User: What is the target?

Reply: It is a GNAT acetyltransferase domain protein from the Terrabacteria group, and the binder is a nanobody. All structures and binding outcomes here are computed, not measured.

User: Here are the starting sequences, numbered sequentially along each chain.

Target: MYSIRLATLQDVATIAHQRRQMFTEMGALERAGIPERVILAWLSTQMEQGAYLGWLAQTGSTVVGGAGLLLYDWLPAPDLSTRRGYICNVYVEPEHRRQGLARRLVQGGLEACQERGISIVSLHASEAGRPVYEGLGFQPSPEMQWRAR

Nanobody: QVQLVESGGGLVQAGGSLRLSCAASGRTSDISAVGWFRQAPGKEREIVGAIYWVTEYTYYADSVRGRVTISRDYAQNTVYLQMNSLKPEDTAVYYCAAHTTVNGRPITEEDAYDYWGQGTQVTVSS

In silico complex, binder last:
């Protein structure tokens, strides 16, 4: 039996751990190597400002997964909304995968956006995650990314 | 693809309490929120309140705020409407309805709900 709850400042270390595990599994060693104190400080600040919301999946009192939602300002959309959401830090412990937890965690973020009148939510989809996100209504976007060398 | 069945309606004296249930089945993973609506005789159907499926954030219409509570039983895929301090003007057919993630319309709007139950009668006697 799994439950989903909102993360608090007391969960910042757990979120940082999940982010590190996620990047380690993806082979993104530069991101996994970011000093933990930097991530903790950043998360704490963003959560205090209401710019980062987190959800955690639990079985009993044991946290087994999580997801984050960044809220950020953007140019007004046609519906006049001025904020967007970005889903990040989606992670489920290997022993608890294929139970629908990632879908539920991301849905929590979408619900929070709907409650706030935020109509555009983005994420970076891995190949493995794509079917989950498409099932929630995410669609590919023509957005392109330039990276400095 | 989602089926909803209301239960728990009936006759109750003014000042009393009643709990309605909405059992969801089928593709319940598509649900983003469940709303409770009511339609009194001769009036348009109106929202009573709603609950988001995962976060359980709740919304209550001003006419019932403070007298109702919406909750869900995750294990049974059931949403409850607890109504207290009932008044004769609460007499109506009560419907539960499901909003889906792909719809995305505001949960306070009737047309945001893709699936509807058949309704259950609540009658409050003076």
């Amino acid at each position: 039996m799994y439950s989903i709850r909102l993360a608090t400042l007391q969960d910042v270390a757990t979120i940082a751990h999940q982010r590190r595990q996620m990047f380690t599994e993806m082979g993104a060693l530069e991101r996994a190597g970011i000093p933990e104190r930097v991530i903790l400080a950043w998360l704490s600040t963003q959560m205090e400002q209401g710019a980062y919301l987190g959800w955690l999946a639990q079985t009993g009192s044991t946290v087994v997964g999580g997801a984050g939602l960044l809220l950020y300002d953007w140019l007004p959309a046609p519906d006049l909304s001025t904020r967007r959401g970005y889903i990040c830090n989606v992670y489920v412990e290997p022993e608890h995968r294929r139970q629908g937890l990632a879908r539920r965690l991301v849905q929590g973020g979408l619900e929070a956006c709907q409650e706030r009148g935020i109509s555009i939510v983005s994420l970076h989809a891995s190949e493995a995650g794509r079917p989950v996100y498409e099932g929630l209504g995410f669609q590919p976007s023509p957005e392109m990314q330039w990276r400095a060398r | 693809q989602v089926q909803l069945v209301e239960s728990g309606g009936g006759l109750v004296q003014a000042g009393g309490s009643l709990r309605l249930s909405c059992a969801a089945s089928g593709r319940t993973s598509d649900i983003s929120a469940v709303g409770w609506f009511r339609q009194a005789p001769g009036k348009e159907r109106e929202i009573v309140g709603a609950i988001y499926w995962v976060t359980e954030y709740t919304y209550y219409a001003d006419s019932v705020r403070g007298r109702v509570t919406i909750s869900r039983d995750y294990a049974q895929n059931t949403v409850y409407l607890q109504m207290n301090s009932l008044k004769p003007e609460d007499t109506a057919v009560y419907y539960c309805a499901a909003h889906t993630t792909v719809n995305g319309r505001p949960i306070t709007e009737e047309d945001a709900y893709d699936y509807w139950g058949q309704g259950t009668q609540v009658t409050v006697s003076s």

Where is the site?

Reply: Mostly on the target's helix from R103 to E115, with G135 and L136 in another helix and I4 and W55 on strands.

User: The binder's R105, in CDR3, only grazes the target's Q114. Is the R105K variant predicted to bind more strongly than the start?

Reply: No, weaker, and it has no reliable pose. The charge is conserved, and such a faint contact doesn't explain the loss.

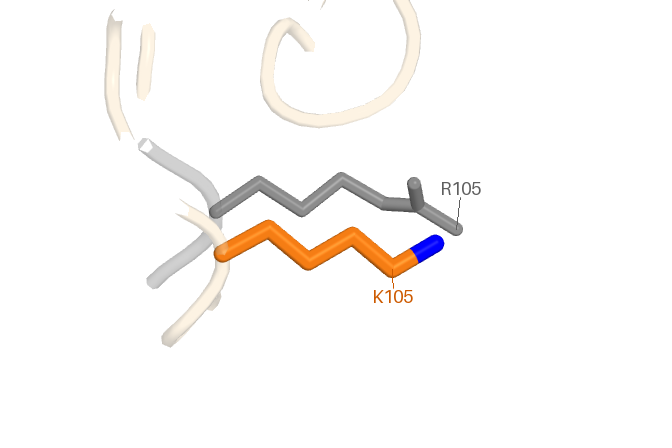
R105K, with no target residue near enough to draw; close-ups show old side chains in gray, new ones in orange and target residues in blue. The close-ups each come from a single predicted structure, whose polar contacts are dashed; a bond that most other predictions lack is treated as absent in the text.

User: The binder's D30, in CDR1, forms a salt bridge with the target's R103, and the backbone of W53, in CDR2, hydrogen-bonds to the target's E111. Is D30S+W53T likely to make it stickier?

Reply: No, likely far less sticky, with no dependable pose. Losing the charge pair or the tryptophan's bulk could each be responsible.

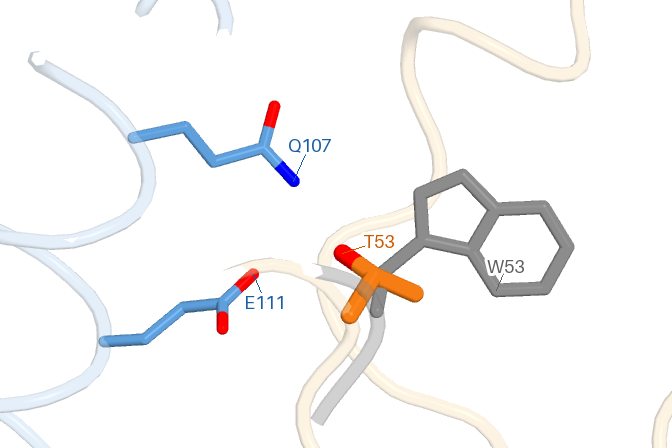
W53T laid onto the earlier pose, with target Q107 and E111.

User: In CDR1, the backbone of I31 bonds to the target's Q107, while CDR2's Y57 rests against the target's A112 and E115. Would I31L+Y57S be a step backward?

Reply: No, a predicted step forward, making this the best design so far. L31 keeps the backbone bond and S57 hydrogen-bonds to E115. A small hydroxyl side chain may suit that carboxylate better than a ring, though the leucine could also contribute.

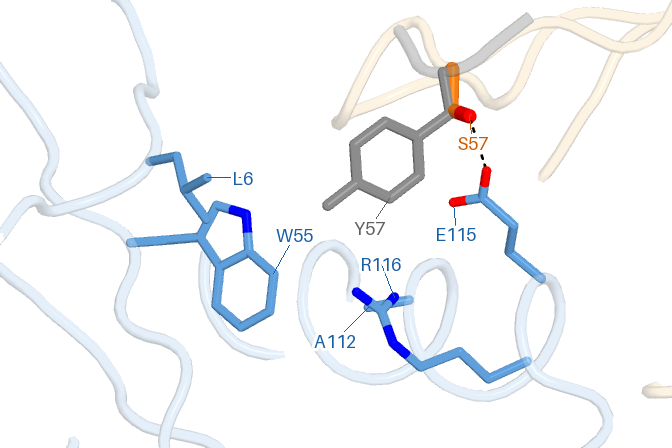
Y57S, with target residues including A112 and E115.

User: CDR2's V54 nestles among the target's I4, R104, Q107, G108 and E111, its backbone bonding to E111. CDR3's T101 touches the target's L136. Should V54N+T101W be avoided?

Reply: Yes, predicted binding drops sharply and the pose becomes uncertain. Asparagine may be too polar for that niche, or tryptophan too large beside L136.

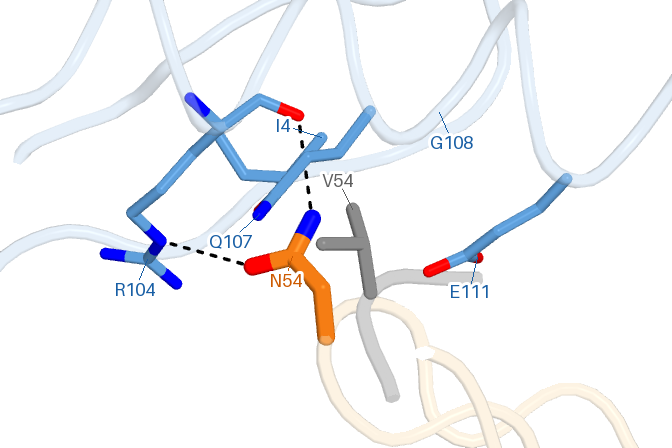
V54N, with target I4, R104, Q107, G108 and E111.

User: CDR3's T108 makes no lasting contact with the target. Is T108P a stronger binder than the best design so far?

Reply: Yes, stronger in the predictions, so it is carried forward. Proline makes no lasting contact either, but the binder's H99 gains a hydrogen bond to the target's Q114. By restricting the backbone, proline may hold the loop in a helpful shape.

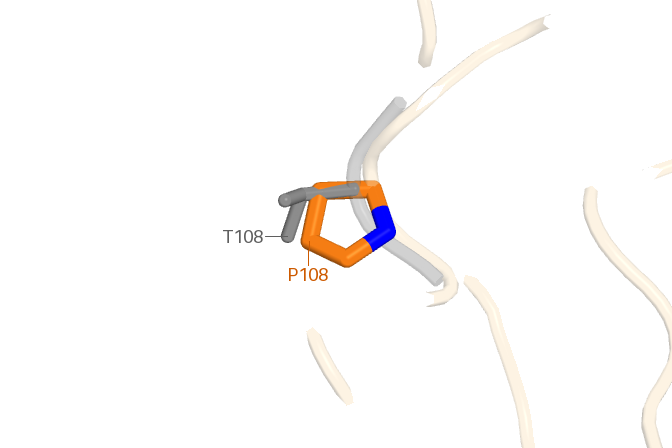
T108P, with no target residue near enough to draw.

User: The binder's G104, in CDR3, just brushes the target's Q114. Is G104V likely to be stickier?

Reply: No, likely less sticky. Valine finds no stable contact, and the binder's framework residue Y74 loses its hydrogen bond and packing with the target's R104. The loop may need glycine's flexibility.

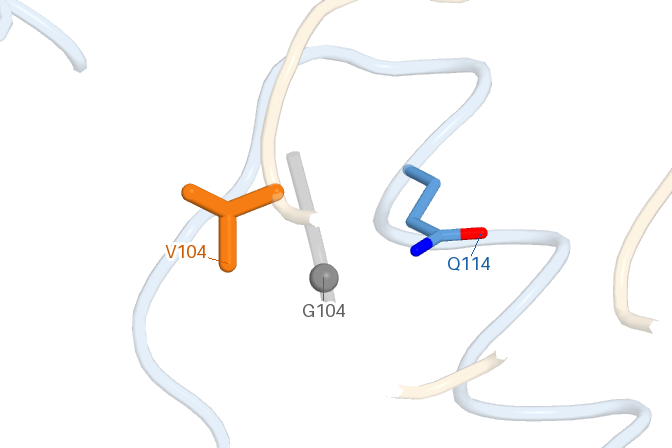
G104V, with target Q114.

User: The binder's V54 still sits against the target's I4, Q107, G108 and E111, and T101 against L136. Would V54I+T101K be a step backward?

Reply: Yes, predicted binding worsens greatly, leaving no convincing pose. Isoleucine might overfill the niche, or lysine's charge might suit the leucine poorly; the pair doesn't reveal which.

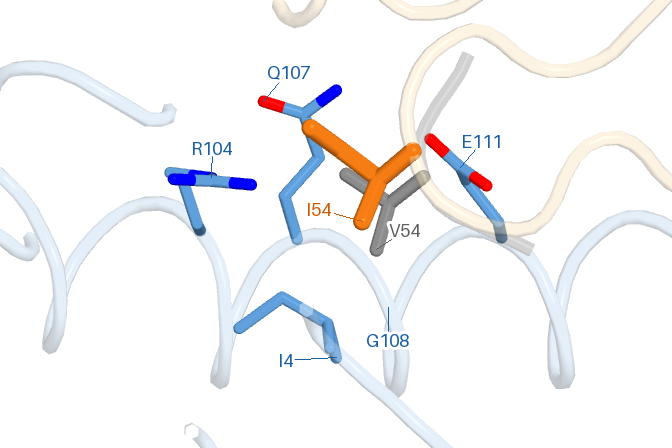
V54I laid onto the earlier pose, with target I4, R104, Q107, G108 and E111.

User: The binder's H99, in CDR3, hydrogen-bonds to the target's Q114. Should H99L be avoided?

Reply: Yes, predicted binding falls steeply. Leucine cannot make that bond and hardly reaches Q114. The binder's W53 and T55 lose contacts with the target's E111, and T101 leaves L136, while the CDR1 backbone gains bonds to the target's R104. This suggests histidine helps hold the whole binder in position.

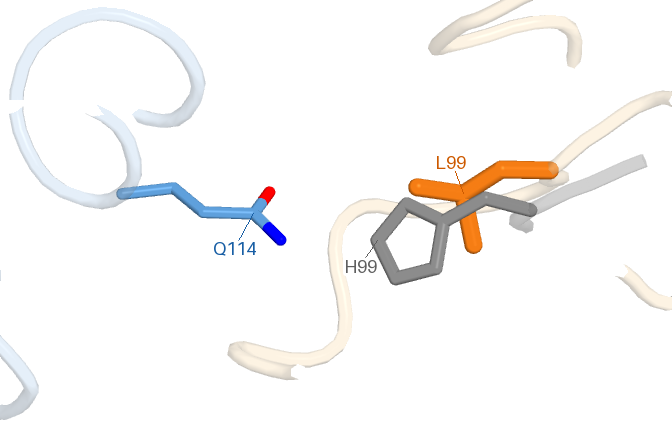
H99L, with target Q114.

User: CDR2's Y52 lies against the target's E111 and Q114. Is Y52H a stronger binder?

Reply: No, it is predicted to be far weaker, without a trustworthy pose. The smaller, more polar ring probably covers this stretch of helix less well.

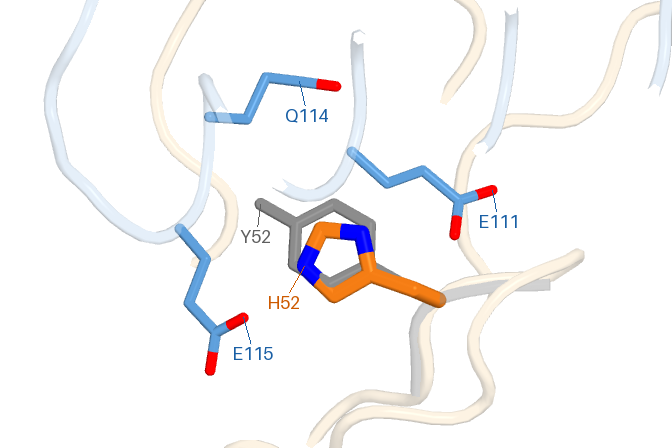
Y52H laid onto the earlier pose, with target E111, Q114 and E115.

User: With the binder's Y52 on the target's E111 and Q114, and H99 bonded to Q114, is Y52F+H99F likely to be stickier?

Reply: No, likely less sticky. F52 covers E111, Q114 and E115, and F99 leans on Q114 without a hydrogen bond. The binder's T55 gains contact with the target's W55, and its V102 with L110 and Q114, but the W53 bond to E111 and the T101 contact with L136 disappear. H99L loses those too, which casts suspicion on position 99.

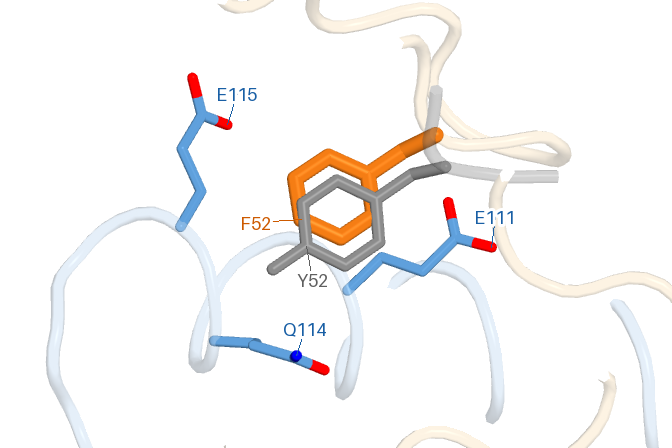
Y52F, with target E111, Q114 and E115.

User: The binder's G104 still only skims the target's Q114. Would G104L be a step backward?

Reply: Yes, modelled binding worsens. Leucine holds no contact, and although the binder's S32 gains a bond to Q114, Y74 stops packing against the target's R104. As with valine, a side chain here seems to disturb the fit.

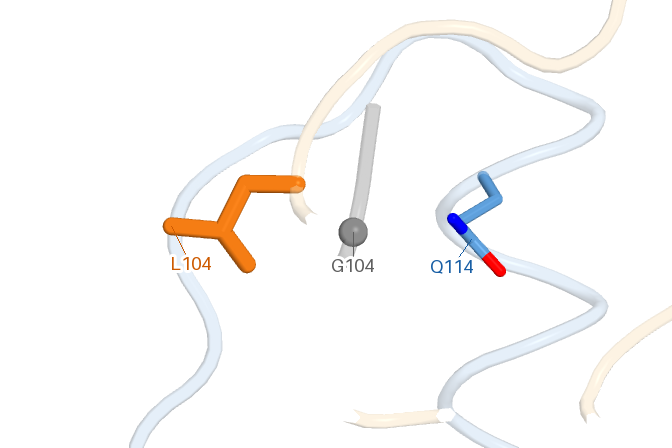
G104L, with target Q114.

User: CDR1's S32 lightly touches the target's Q107, E111 and Q114, and CDR3's T101 meets L136. Should S32F+T101V be avoided?

Reply: No, it boosts predicted binding and becomes the best design so far. F32 spreads over the target's Q107, L110, E111 and Q114, V101 keeps the L136 contact, and the binder's Y52 gains a hydrogen bond to Q114. The ring plausibly fills space that serine leaves empty, while valine offers leucine a nonpolar partner of threonine's shape. Either or both may help.

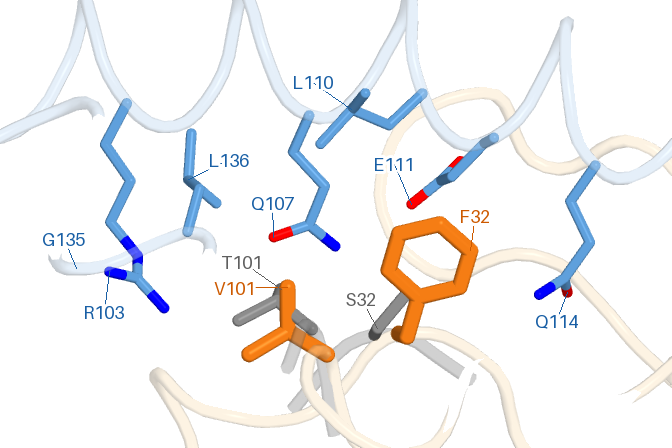
S32F+T101V, with target residues including Q107, L110, E111, Q114 and L136.

User: The binder's S57 bonds to the target's E115, and its G104 grazes Q114. Is S57D+G104D a stronger binder?

Reply: No, far weaker by prediction, with no settled pose. Aspartate at 57 would probably repel E115, but the glycine is also lost, so the blame is unclear.

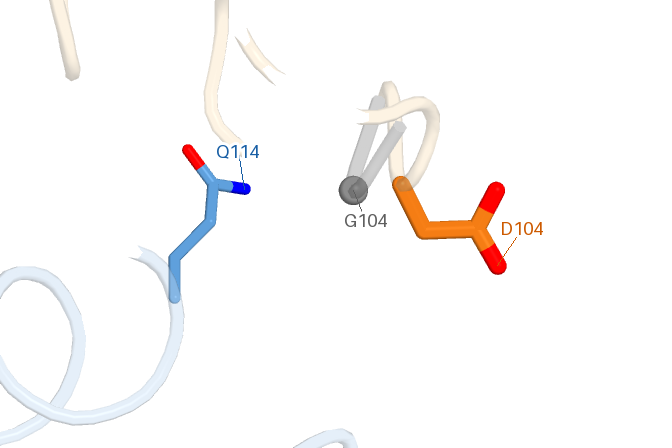
G104D laid onto the earlier pose, with target Q114.

User: The binder's L31 bonds through its backbone to the target's Q107, and F32 covers Q107, L110, E111 and Q114. Is L31V+F32S likely to be stickier?

Reply: No, likely less sticky. V31 keeps the backbone bond, but S32 packs only against Q107, and the binder's Y52 loses its bond to Q114. That supports a role for the ring, though valine's effect isn't separated out.

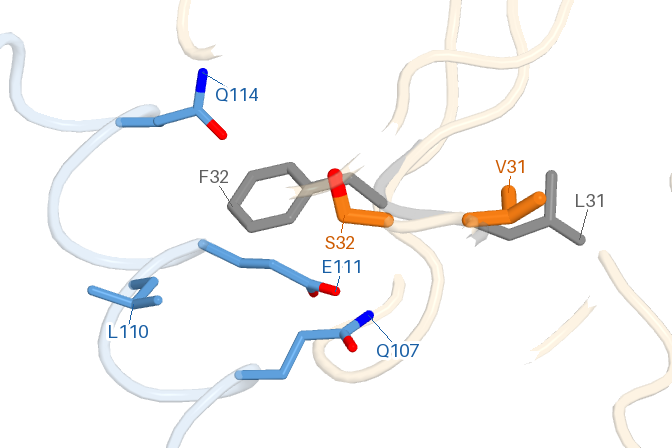
L31V+F32S, with target Q107, L110, E111 and Q114.

User: The binder's Y52 lies along the target's E111, Q114 and E115, bonding to Q114 and the E115 backbone. S57 also bonds to E115. Would Y52S+S57K be a step backward?

Reply: Yes, predicted binding worsens severely and no clear pose emerges. Lysine could in principle pair with E115, but it may be too long, and serine gives up the ring's broad contact.

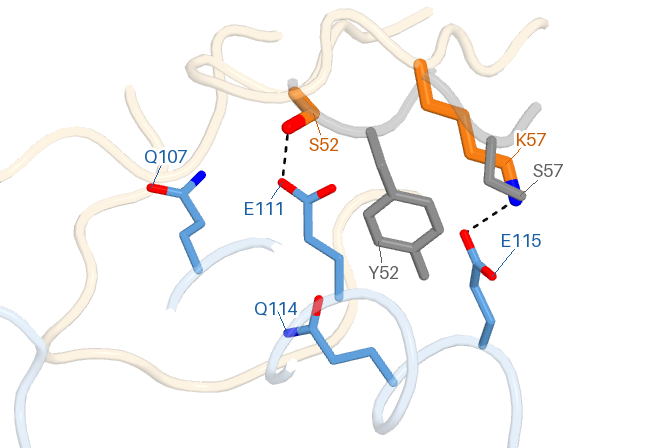
Y52S+S57K, with target Q107, E111, Q114 and E115.

User: The binder's F32 spans the target's Q107, L110, E111 and Q114. Its T55 presses on the target's G108 and E111, bonding to E111 through both backbone and side chain. Should F32I+T55S be avoided?

Reply: Yes, expected binding drops heavily, and the pose is unreliable. Isoleucine lacks the flat ring, and serine keeps the hydroxyl but loses a methyl group that may aid packing. Either could matter.

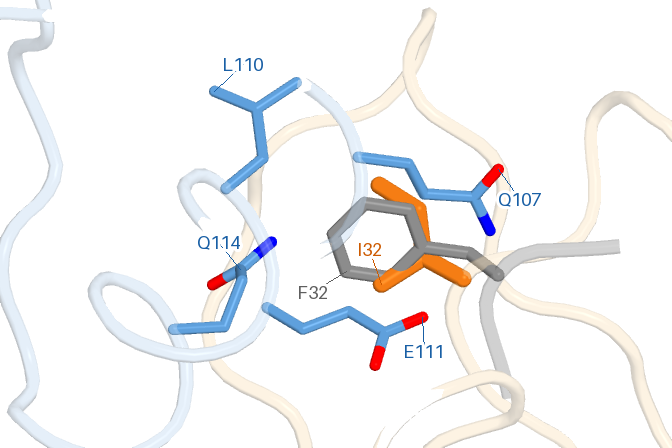
F32I, with target Q107, L110, E111 and Q114.

User: The binder's Y52 packs and bonds as before, and the backbone of its R105 now bonds to the target's Q114. Is Y52F+R105K a stronger binder?

Reply: No, it is predicted to be about equivalent, so it isn't kept. F52 retains the packing on E111, Q114 and E115 without the hydrogen bonds, suggesting the ring matters more than the hydroxyl. K105 keeps the backbone bond. The contacts don't explain why lysine is tolerated here but not in the starting design.

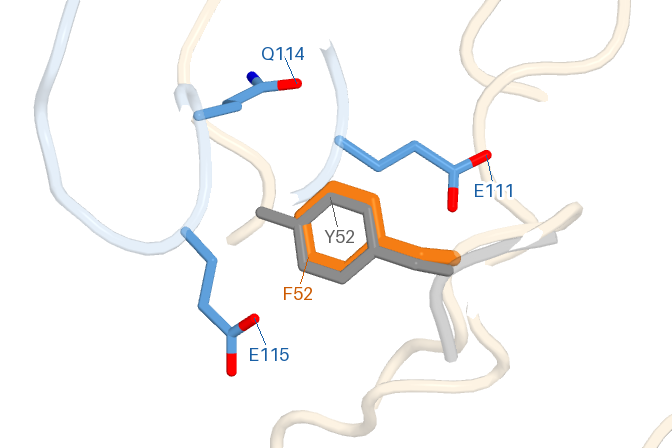
Y52F, with target E111, Q114 and E115.

User: Which design is best overall?

Reply: The one carrying I31L+S32F+Y57S+T101V+T108P. It is predicted to bind far better than the start, with moderate confidence in the modelled interface.

Its sequence: QVQLVESGGGLVQAGGSLRLSCAASGRTSDLFAVGWFRQAPGKEREIVGAIYWVTESTYYADSVRGRVTISRDYAQNTVYLQMNSLKPEDTAVYYCAAHTVVNGRPIPEEDAYDYWGQGTQVTVSS

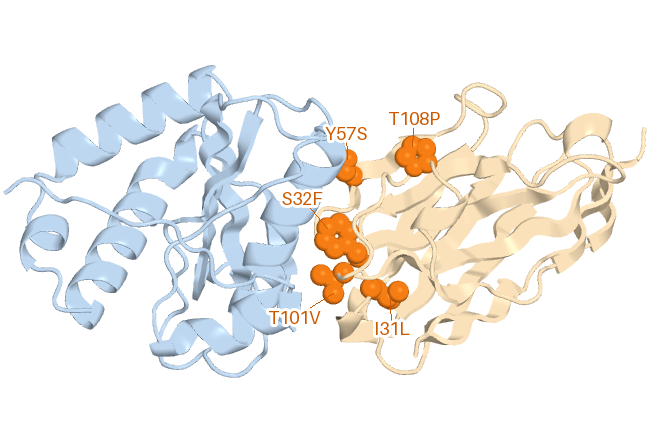
The final complex, with the target pale blue, the binder pale orange and side chains that differ from the start as orange spheres.

User: What does this target want from a binder?

Reply: The predictions favor covering the target's helix from Q107 to E115 with aromatic rings at binder positions 32 and 52. The target's E111 takes hydrogen bonds from the backbone of binder residues 53 to 55 and the hydroxyl of T55, while the compact V54 sits against the target's G108. Histidine at 99 suits the target's Q114, serine at 57 suits E115, and valine at 101 suits L136. At the helix's near end, the binder's D30 pairs with the target's R103, and Y74 with R104. In CDR3, proline at 108 and glycine at 104 are favored, probably for loop shape.

The predictions argue against a smaller residue at binder position 52, a nonpolar one at 99, and added bulk at 104. Charged residues at 57, long or bulky ones at 101, and replacements at 30 and 53 to 55 also fare poorly, though only in pairs, so those warnings are less certain.